# Tuning a minibinder against a blue copper domain protein

The target is a bacterial blue (type 1) copper domain-containing protein.

Target sequence: MKKLTIILFFLLISFSQNTFASNCDINLEADGMMQYSVKNIEIDSSCSSVVINLKNTGTLDVSLAGHNIVISKKSDFNYLTSIVNPSYGIETGYLPEDSKVIYKTKFLGPNETLALNVDPKKFTKGEEYTFWCSFLGHWGVMNGNFSVK

Starting binder sequence: EDLLEFEGGENGIGLDPDDYELFVRVEEIDTESYSEKARHIVKILRALRRRYREMRERPGEVSEEEEREMRRELRIIFRAFKRALEEALAAQ

In silico complex, binder last:
């Protein structure tokens, strides 16, 4: 009786700690303070697909303070940020089509959301990736680590 | 520092003195020698200043709390674009 009660208690604690199943469906916020809600995104290679749900919680129009997500190798970050240009337009995330861009989205305005479907097989375990915002002036603060486990 | 300079009146957006100097002068900048990227950044800085003036000229359209949050966002974004302009000019 006492040993069974202890085992049940540990199972309940372990069960409440097991939230990593959400690695296939990730919520990401970008706010008016130029912050992402997390500094690290880790996706699970066992997911057949991952969804990153991005929301802009800021109040300024997309033309002034748009937010998006770009995913690239960390080694390509300096190159890709150097080719950002507003003339490509809001719908492109200010980036041309380039093979070093693994994923990119358009810029979101206030309270807009976007679901990005991410294929874990496009990433190599142990390779360093980054996610970042390609709006001018944002990526110096709005960048984080992206990885597959 | 930001609070001391701004609660007393004329700098309602709440920028520090160096940032406020740019904010006031941004419409007067001669961009002829600027790269395309630097010119686009100046356009954004000008649009931020106009957005602030529009907000100030229409008091009461939003709650006081909403107005404070918008001013805070404008201030933060203006600083980010000032830094981006400095970087773009250094690169040309």
């Amino acid at each position: 009786m006492k040993k069974l009660t202890i085992i049940l208690f540990f199972l309940l604690i372990s069960f409440s700690q097991n939230t990593f199943a959400s690695n296939c469906d990730i919520n990401l916020e970008a706010d008016g303070m130029m912050q992402y809600s997390v500094k690290n995104i880790e996706i699970d290679s066992s997911c057949s697909s991952v969804v990153i749900n991005l929301k802009n919680t800021g109040t300024l129009d997309v033309s002034l303070a748009g937010h998006n997500i770009v995913i690239s190798k960390k080694s390509d970050f300096n190159y890709l940020t150097s080719i950002v240009n507003p003339s490509y337009g809001i719908e492109t995330g200010y980036l041309p089509e380039d093979s070093k861009v693994i994923y990119k989205t358009k810029f979101l305005g206030p309270n807009e959301t976007l679901a990005l479907n991410v294929d874990p097989k496009k990433f190599t375990k142990g390779e360093e990736y980054t996610f970042w915002c390609s709006f001018l002036g944002h990526w110096g603060v709005m960048n984080g680590n992206f990885s597959v486990k | 520092e930001d609070l001391l300079e701004f609660e007393g009146g004329e700098n309602g957006i709440g920028l520090d003195p160096d940032d406020y100097e740019l904010f006031v002068r941004v419409e007067e900048i001669d961009t002829e020698s600027y790269s395309e990227k630097a010119r686009h950044i100046v356009k954004i800085l000008r649009a931020l200043r106009r957005r602030y003036r529009e907000m100030r000229e229409r008091p009461g359209e939003v709650s006081e709390e909403e107005e404070r949050e918008m001013r805070r966002e404008l201030r933060i974004i203006f600083r980010a674009f000032k830094r981006a302009l400095e970087e773009a000019l250094a690169a040309q």

All structures and binding effects described here are computed predictions, not experimental measurements.

## Helix 4 and a binder loop

Relative to the starting sequence, A80H is predicted to leave complex formation about unchanged. On binder helix 4, both alanine and histidine rest against target M34, which suggests room for a larger side chain but little reward for it. The parent sequence keeps A80.

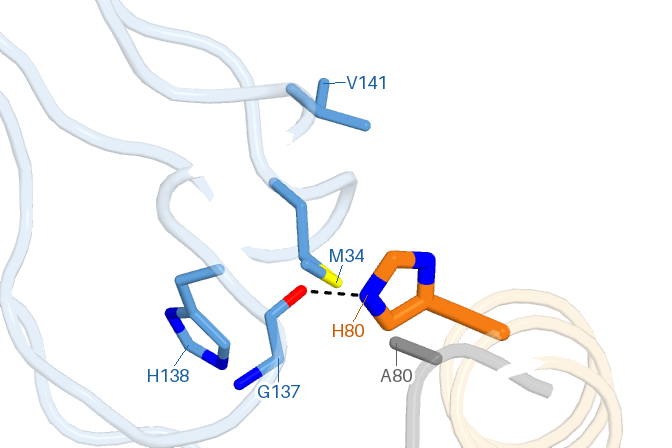
A80H beside target M34, G137, H138 and V141, with the old side chain in gray, the new one in orange and target residues in blue. Dashes in these pictures mark polar contacts in a single prediction; only those that persist from model to model count as bonds in the text.

Applied together, E73L and A80P are predicted to be detrimental to binding. In the parent sequence, binder E73 lies against target G32, G58, T59 and L60, hydrogen bonding to T59 and to the backbone of T59 and L60. The variant cannot be placed reliably and is dropped. Leucine cannot make those bonds, and proline may distort helix 4, so either could be responsible.

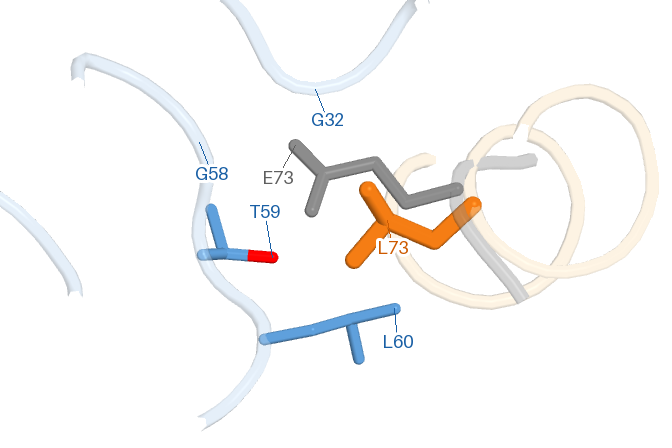
E73L overlaid on the parent's pose, with target G32, G58, T59 and L60.

E61D yields a binder computed to be roughly equivalent to the parent sequence. It shortens an acidic side chain in a binder loop, where neither version keeps in contact with the target. E61 stays.

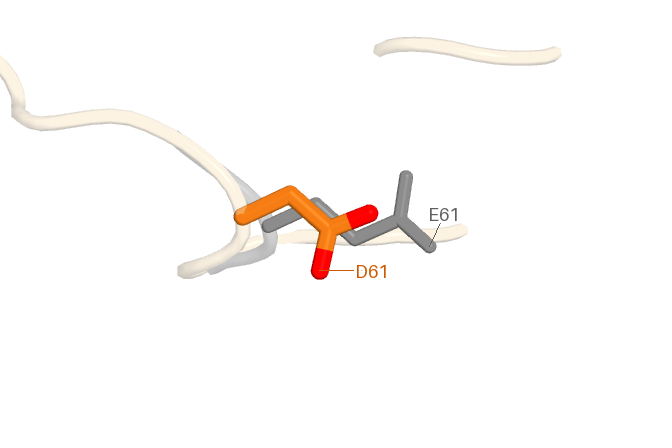
E61D, with no target residue near enough to draw.

## Side chains facing target M33

Once A47S and I76M are introduced, predicted binding is neither tighter nor weaker. Binder position 47, on helix 3, only grazes target L64 as alanine or serine. At position 76, methionine takes over isoleucine's contact with target M33, plausibly an even trade between hydrophobic groups. Neither mutation is kept.

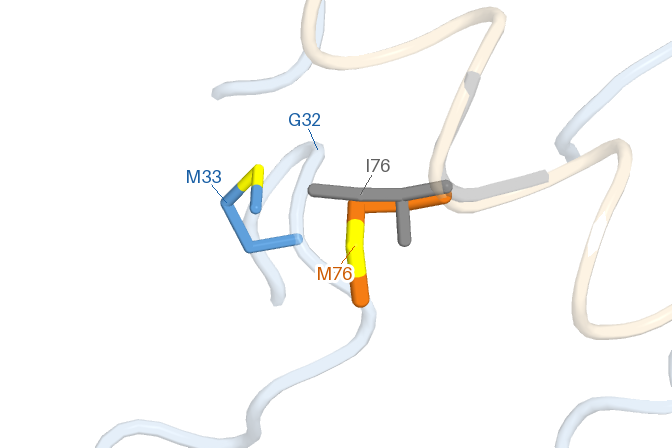
I76M beside target G32 and M33.

The variant with A47D and R72Y is expected to bind about as well as the parent sequence, which stays unchanged. Aspartate at binder position 47 again just brushes target L64. Tyrosine at 72 leans on target M33 as arginine does, so its ring may simply stand in for arginine's hydrocarbon stem.

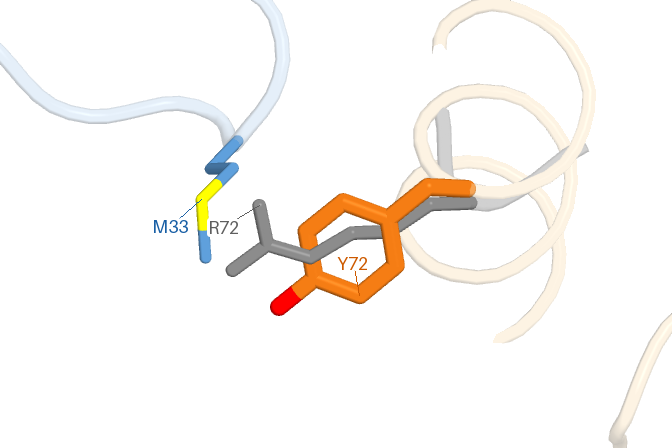
R72Y beside target M33.

## Helix 3 and the patch around target L60 and L64

Relative to the parent sequence, E36R is predicted to disfavor complex formation and is set aside. Binder E36 only skims target N85 and S87, and the variant has no dependable modelled position. Reversing the charge could alter local electrostatics, but such light contacts do not explain the result.

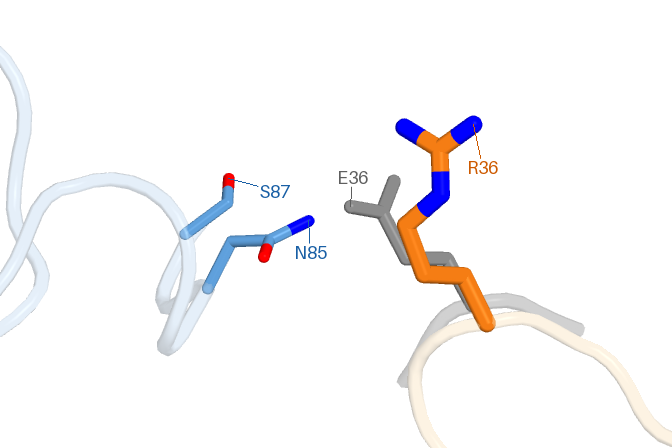
E36R near target N85 and S87.

Applied together, E69R and I77A are predicted to be highly beneficial for binding. On helix 4, R69 settles against target T59, which the glutamate hardly reaches. Meanwhile, A77 gives up isoleucine's packing against target M34, L60 and A65, keeping only a faint touch on L60.

Arginine's reach may help, and a smaller residue at 77 may let the helix sit more comfortably, but their effects are not separated. Both join the parent sequence.

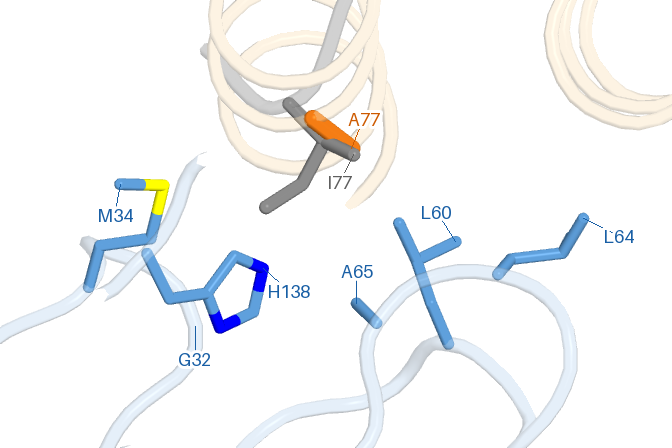
I77A among target G32, M34, L60, L64, A65 and H138.

H40R and L48R together yield a much looser binder in the prediction. In the parent sequence, binder H40 sits against target P86 and binder L48 against target L64. With two arginines, no convincing bound arrangement emerges. Flexible, charged side chains probably suit these nonpolar partners poorly, though either mutation could dominate. Both are discarded.

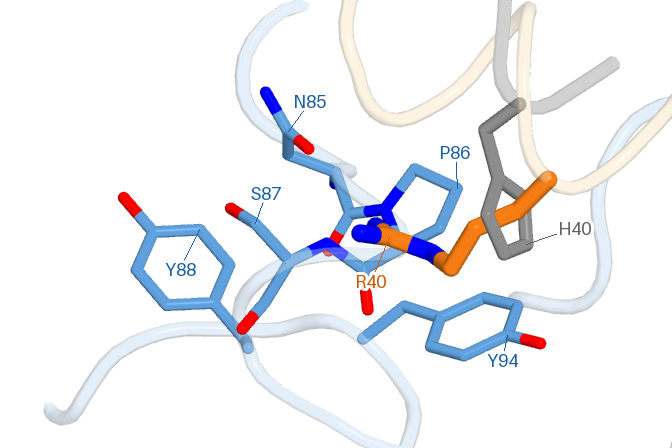
H40R overlaid on the parent's pose, with target N85, P86, S87, Y88 and Y94.

Once L48M and L74W are introduced, the binder is predicted to become tighter. The original leucines press against target L64 and L60, respectively, while their replacements only brush those residues. Elsewhere, binder F81 gains a contact with target L64. The hydrophobic face may be fitting differently, although the direct contacts do not explain the gain. Both mutations are carried forward.

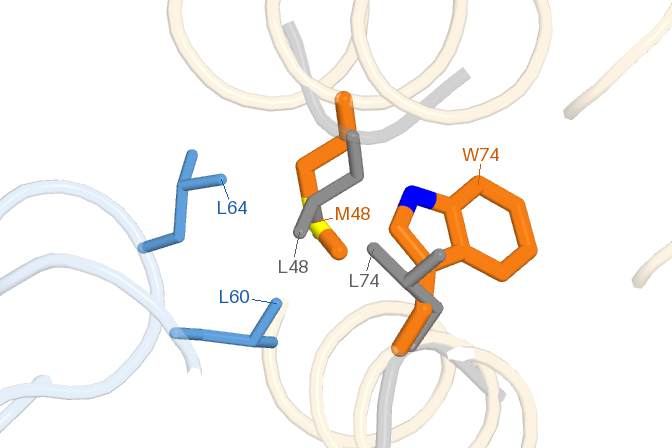
L48M and L74W with target L60 and L64.

## The target loops around T59 and L136

The variant with E73H and R83Q is expected to bind far worse, and its position on the target is uncertain. In the parent sequence, binder E73 contacts target G32, G58 and T59 and hydrogen bonds to T59, including its backbone. Binder R83 scarcely reaches target M34 and G137. Losing the glutamate is therefore the likelier cause, though it is not tested alone. Neither mutation is retained.

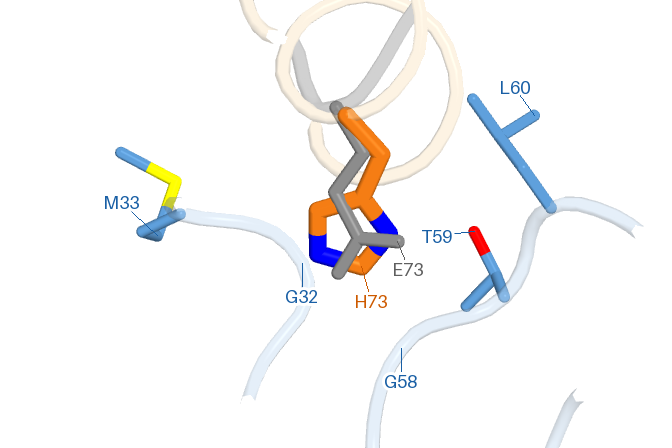
E73H overlaid on the parent's pose, with target G32, M33, G58, T59 and L60.

Relative to the parent sequence, I41Y with E66H is predicted to strongly disfavor complex formation. Binder position 41 still meets target L136, and position 66 still only grazes target T59, but the binder shifts. Its K37 loses a hydrogen bond to the backbone of target V84, while its A80 and A84 come away from target G137 and L136, respectively. The bulkier tyrosine may be levering the surfaces apart. The pair is dropped.

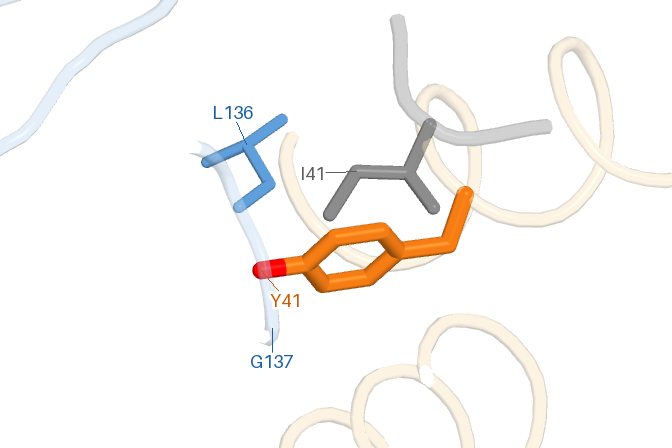
I41Y beside target L136 and G137.

Applied together, E73N and A84M are predicted to be highly detrimental to binding, leaving no trustworthy model of the complex. Asparagine can form hydrogen bonds, but it is uncharged and shorter than glutamate, and may not reach target T59. Methionine could also crowd the spot where binder A84 meets target L136. The parent sequence stands.

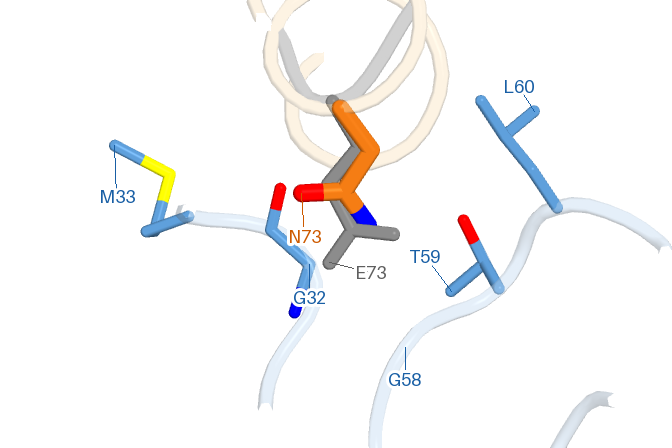
E73N overlaid on the parent's pose, with target G32, M33, G58, T59 and L60.

F81T yields a binder that is modelled as tighter, and it becomes the new parent sequence. Binder F81 lies against target L64, F135 and L136, whereas threonine makes no lasting contact. The gain belongs to this single mutation, yet lost contacts alone cannot explain it. One possibility is that removing the large ring lets neighboring side chains seat better.

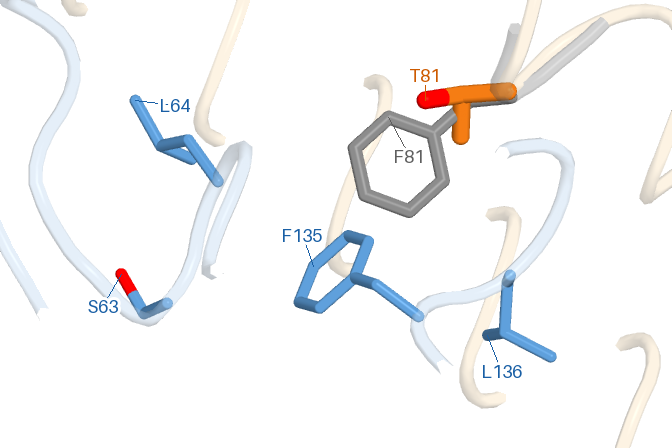
F81T with target S63, L64, F135 and L136.

Once K37Y and M48L are introduced, computed binding stays about the same. Binder position 37 trades its hydrogen bond to the backbone of target V84 for packing against target P86 and L136. Binder M48 by now rests against target L64, as does the leucine replacing it. Binder I44 gains contact with target F135, while binder A84 loses target L136. These changes may cancel out, and neither mutation is adopted.

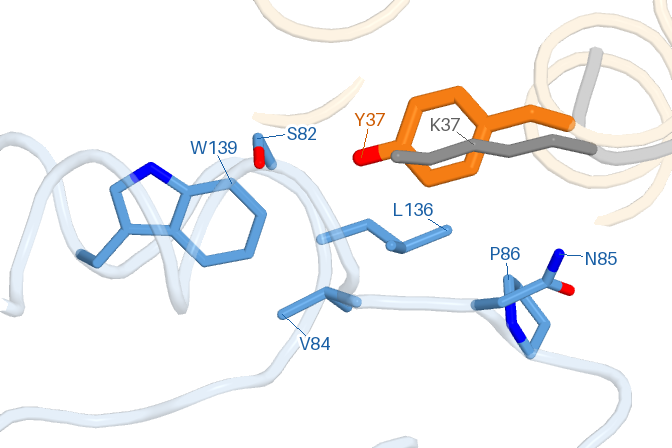
K37Y among target S82, V84, N85, P86, L136 and W139.

The variant with I44H and E73Y is expected to bind far worse, with no well-defined placement on the target. Binder I44 only lightly touches target S63, L64 and L136, and histidine brings a polar ring into that mostly nonpolar setting. Tyrosine at 73 removes the carboxylate that hydrogen bonds to target T59, and may be too bulky beside target G32. Either could contribute, and neither is kept.

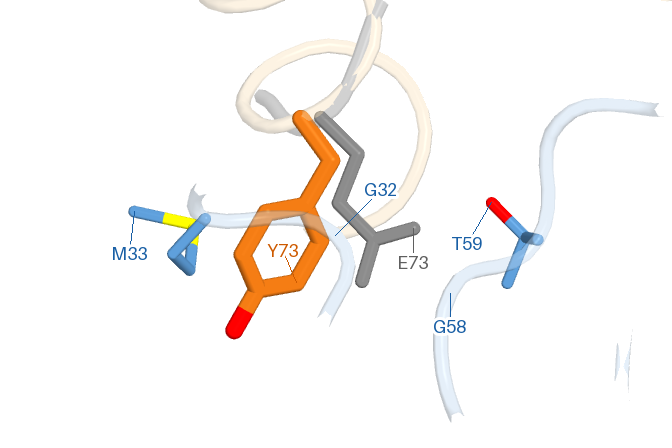
E73Y overlaid on the parent's pose, with target G32, M33, G58 and T59.

## The interface as a whole

The best design carries L48M, E69R, L74W, I77A and F81T. It is predicted to bind far better than the starting sequence, with a confidently modelled interface.

Final binder sequence: EDLLEFEGGENGIGLDPDDYELFVRVEEIDTESYSEKARHIVKILRAMRRRYREMRERPGEVSEEEERRMRREWRIAFRATKRALEEALAAQ

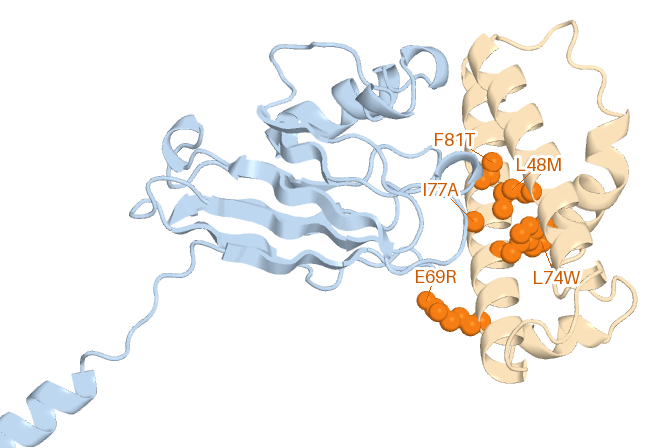
The final complex, with the target in pale blue, the binder in pale orange and side chains that differ from the start as orange spheres.

On binder helix 4, the predictions favor glutamate at position 73, hydrogen bonded to target T59. Every variant replacing it fares worse, although each also carries a second mutation. Nearby, the long R69 side chain hydrogen bonds to the backbone of target T57. Nonpolar packing surrounds these bonds: binder M70 meets target T59, binder W74 meets target L60, and binder R72, I76 and A80 cover target M33 and M34. Those last three positions tolerate tyrosine, methionine and histidine, respectively.

On helix 3, the favored design places H40 against target P86, and M48 and R51 against target L64, with leucine apparently also acceptable at 48. Binder K37 hydrogen bonds to the backbone of target V84, though tyrosine packing seems a workable alternative. Target L136 is met by the aliphatic side chains of binder I41 and A84.

The predictions also favor small residues at binder position 81 and, with less direct evidence, at 77, even at the cost of contacts. They argue against arginine at 36 and, from paired mutations only, against arginine at 40 and 48, histidine at 44, proline at 80 and extra bulk at 41 and 84.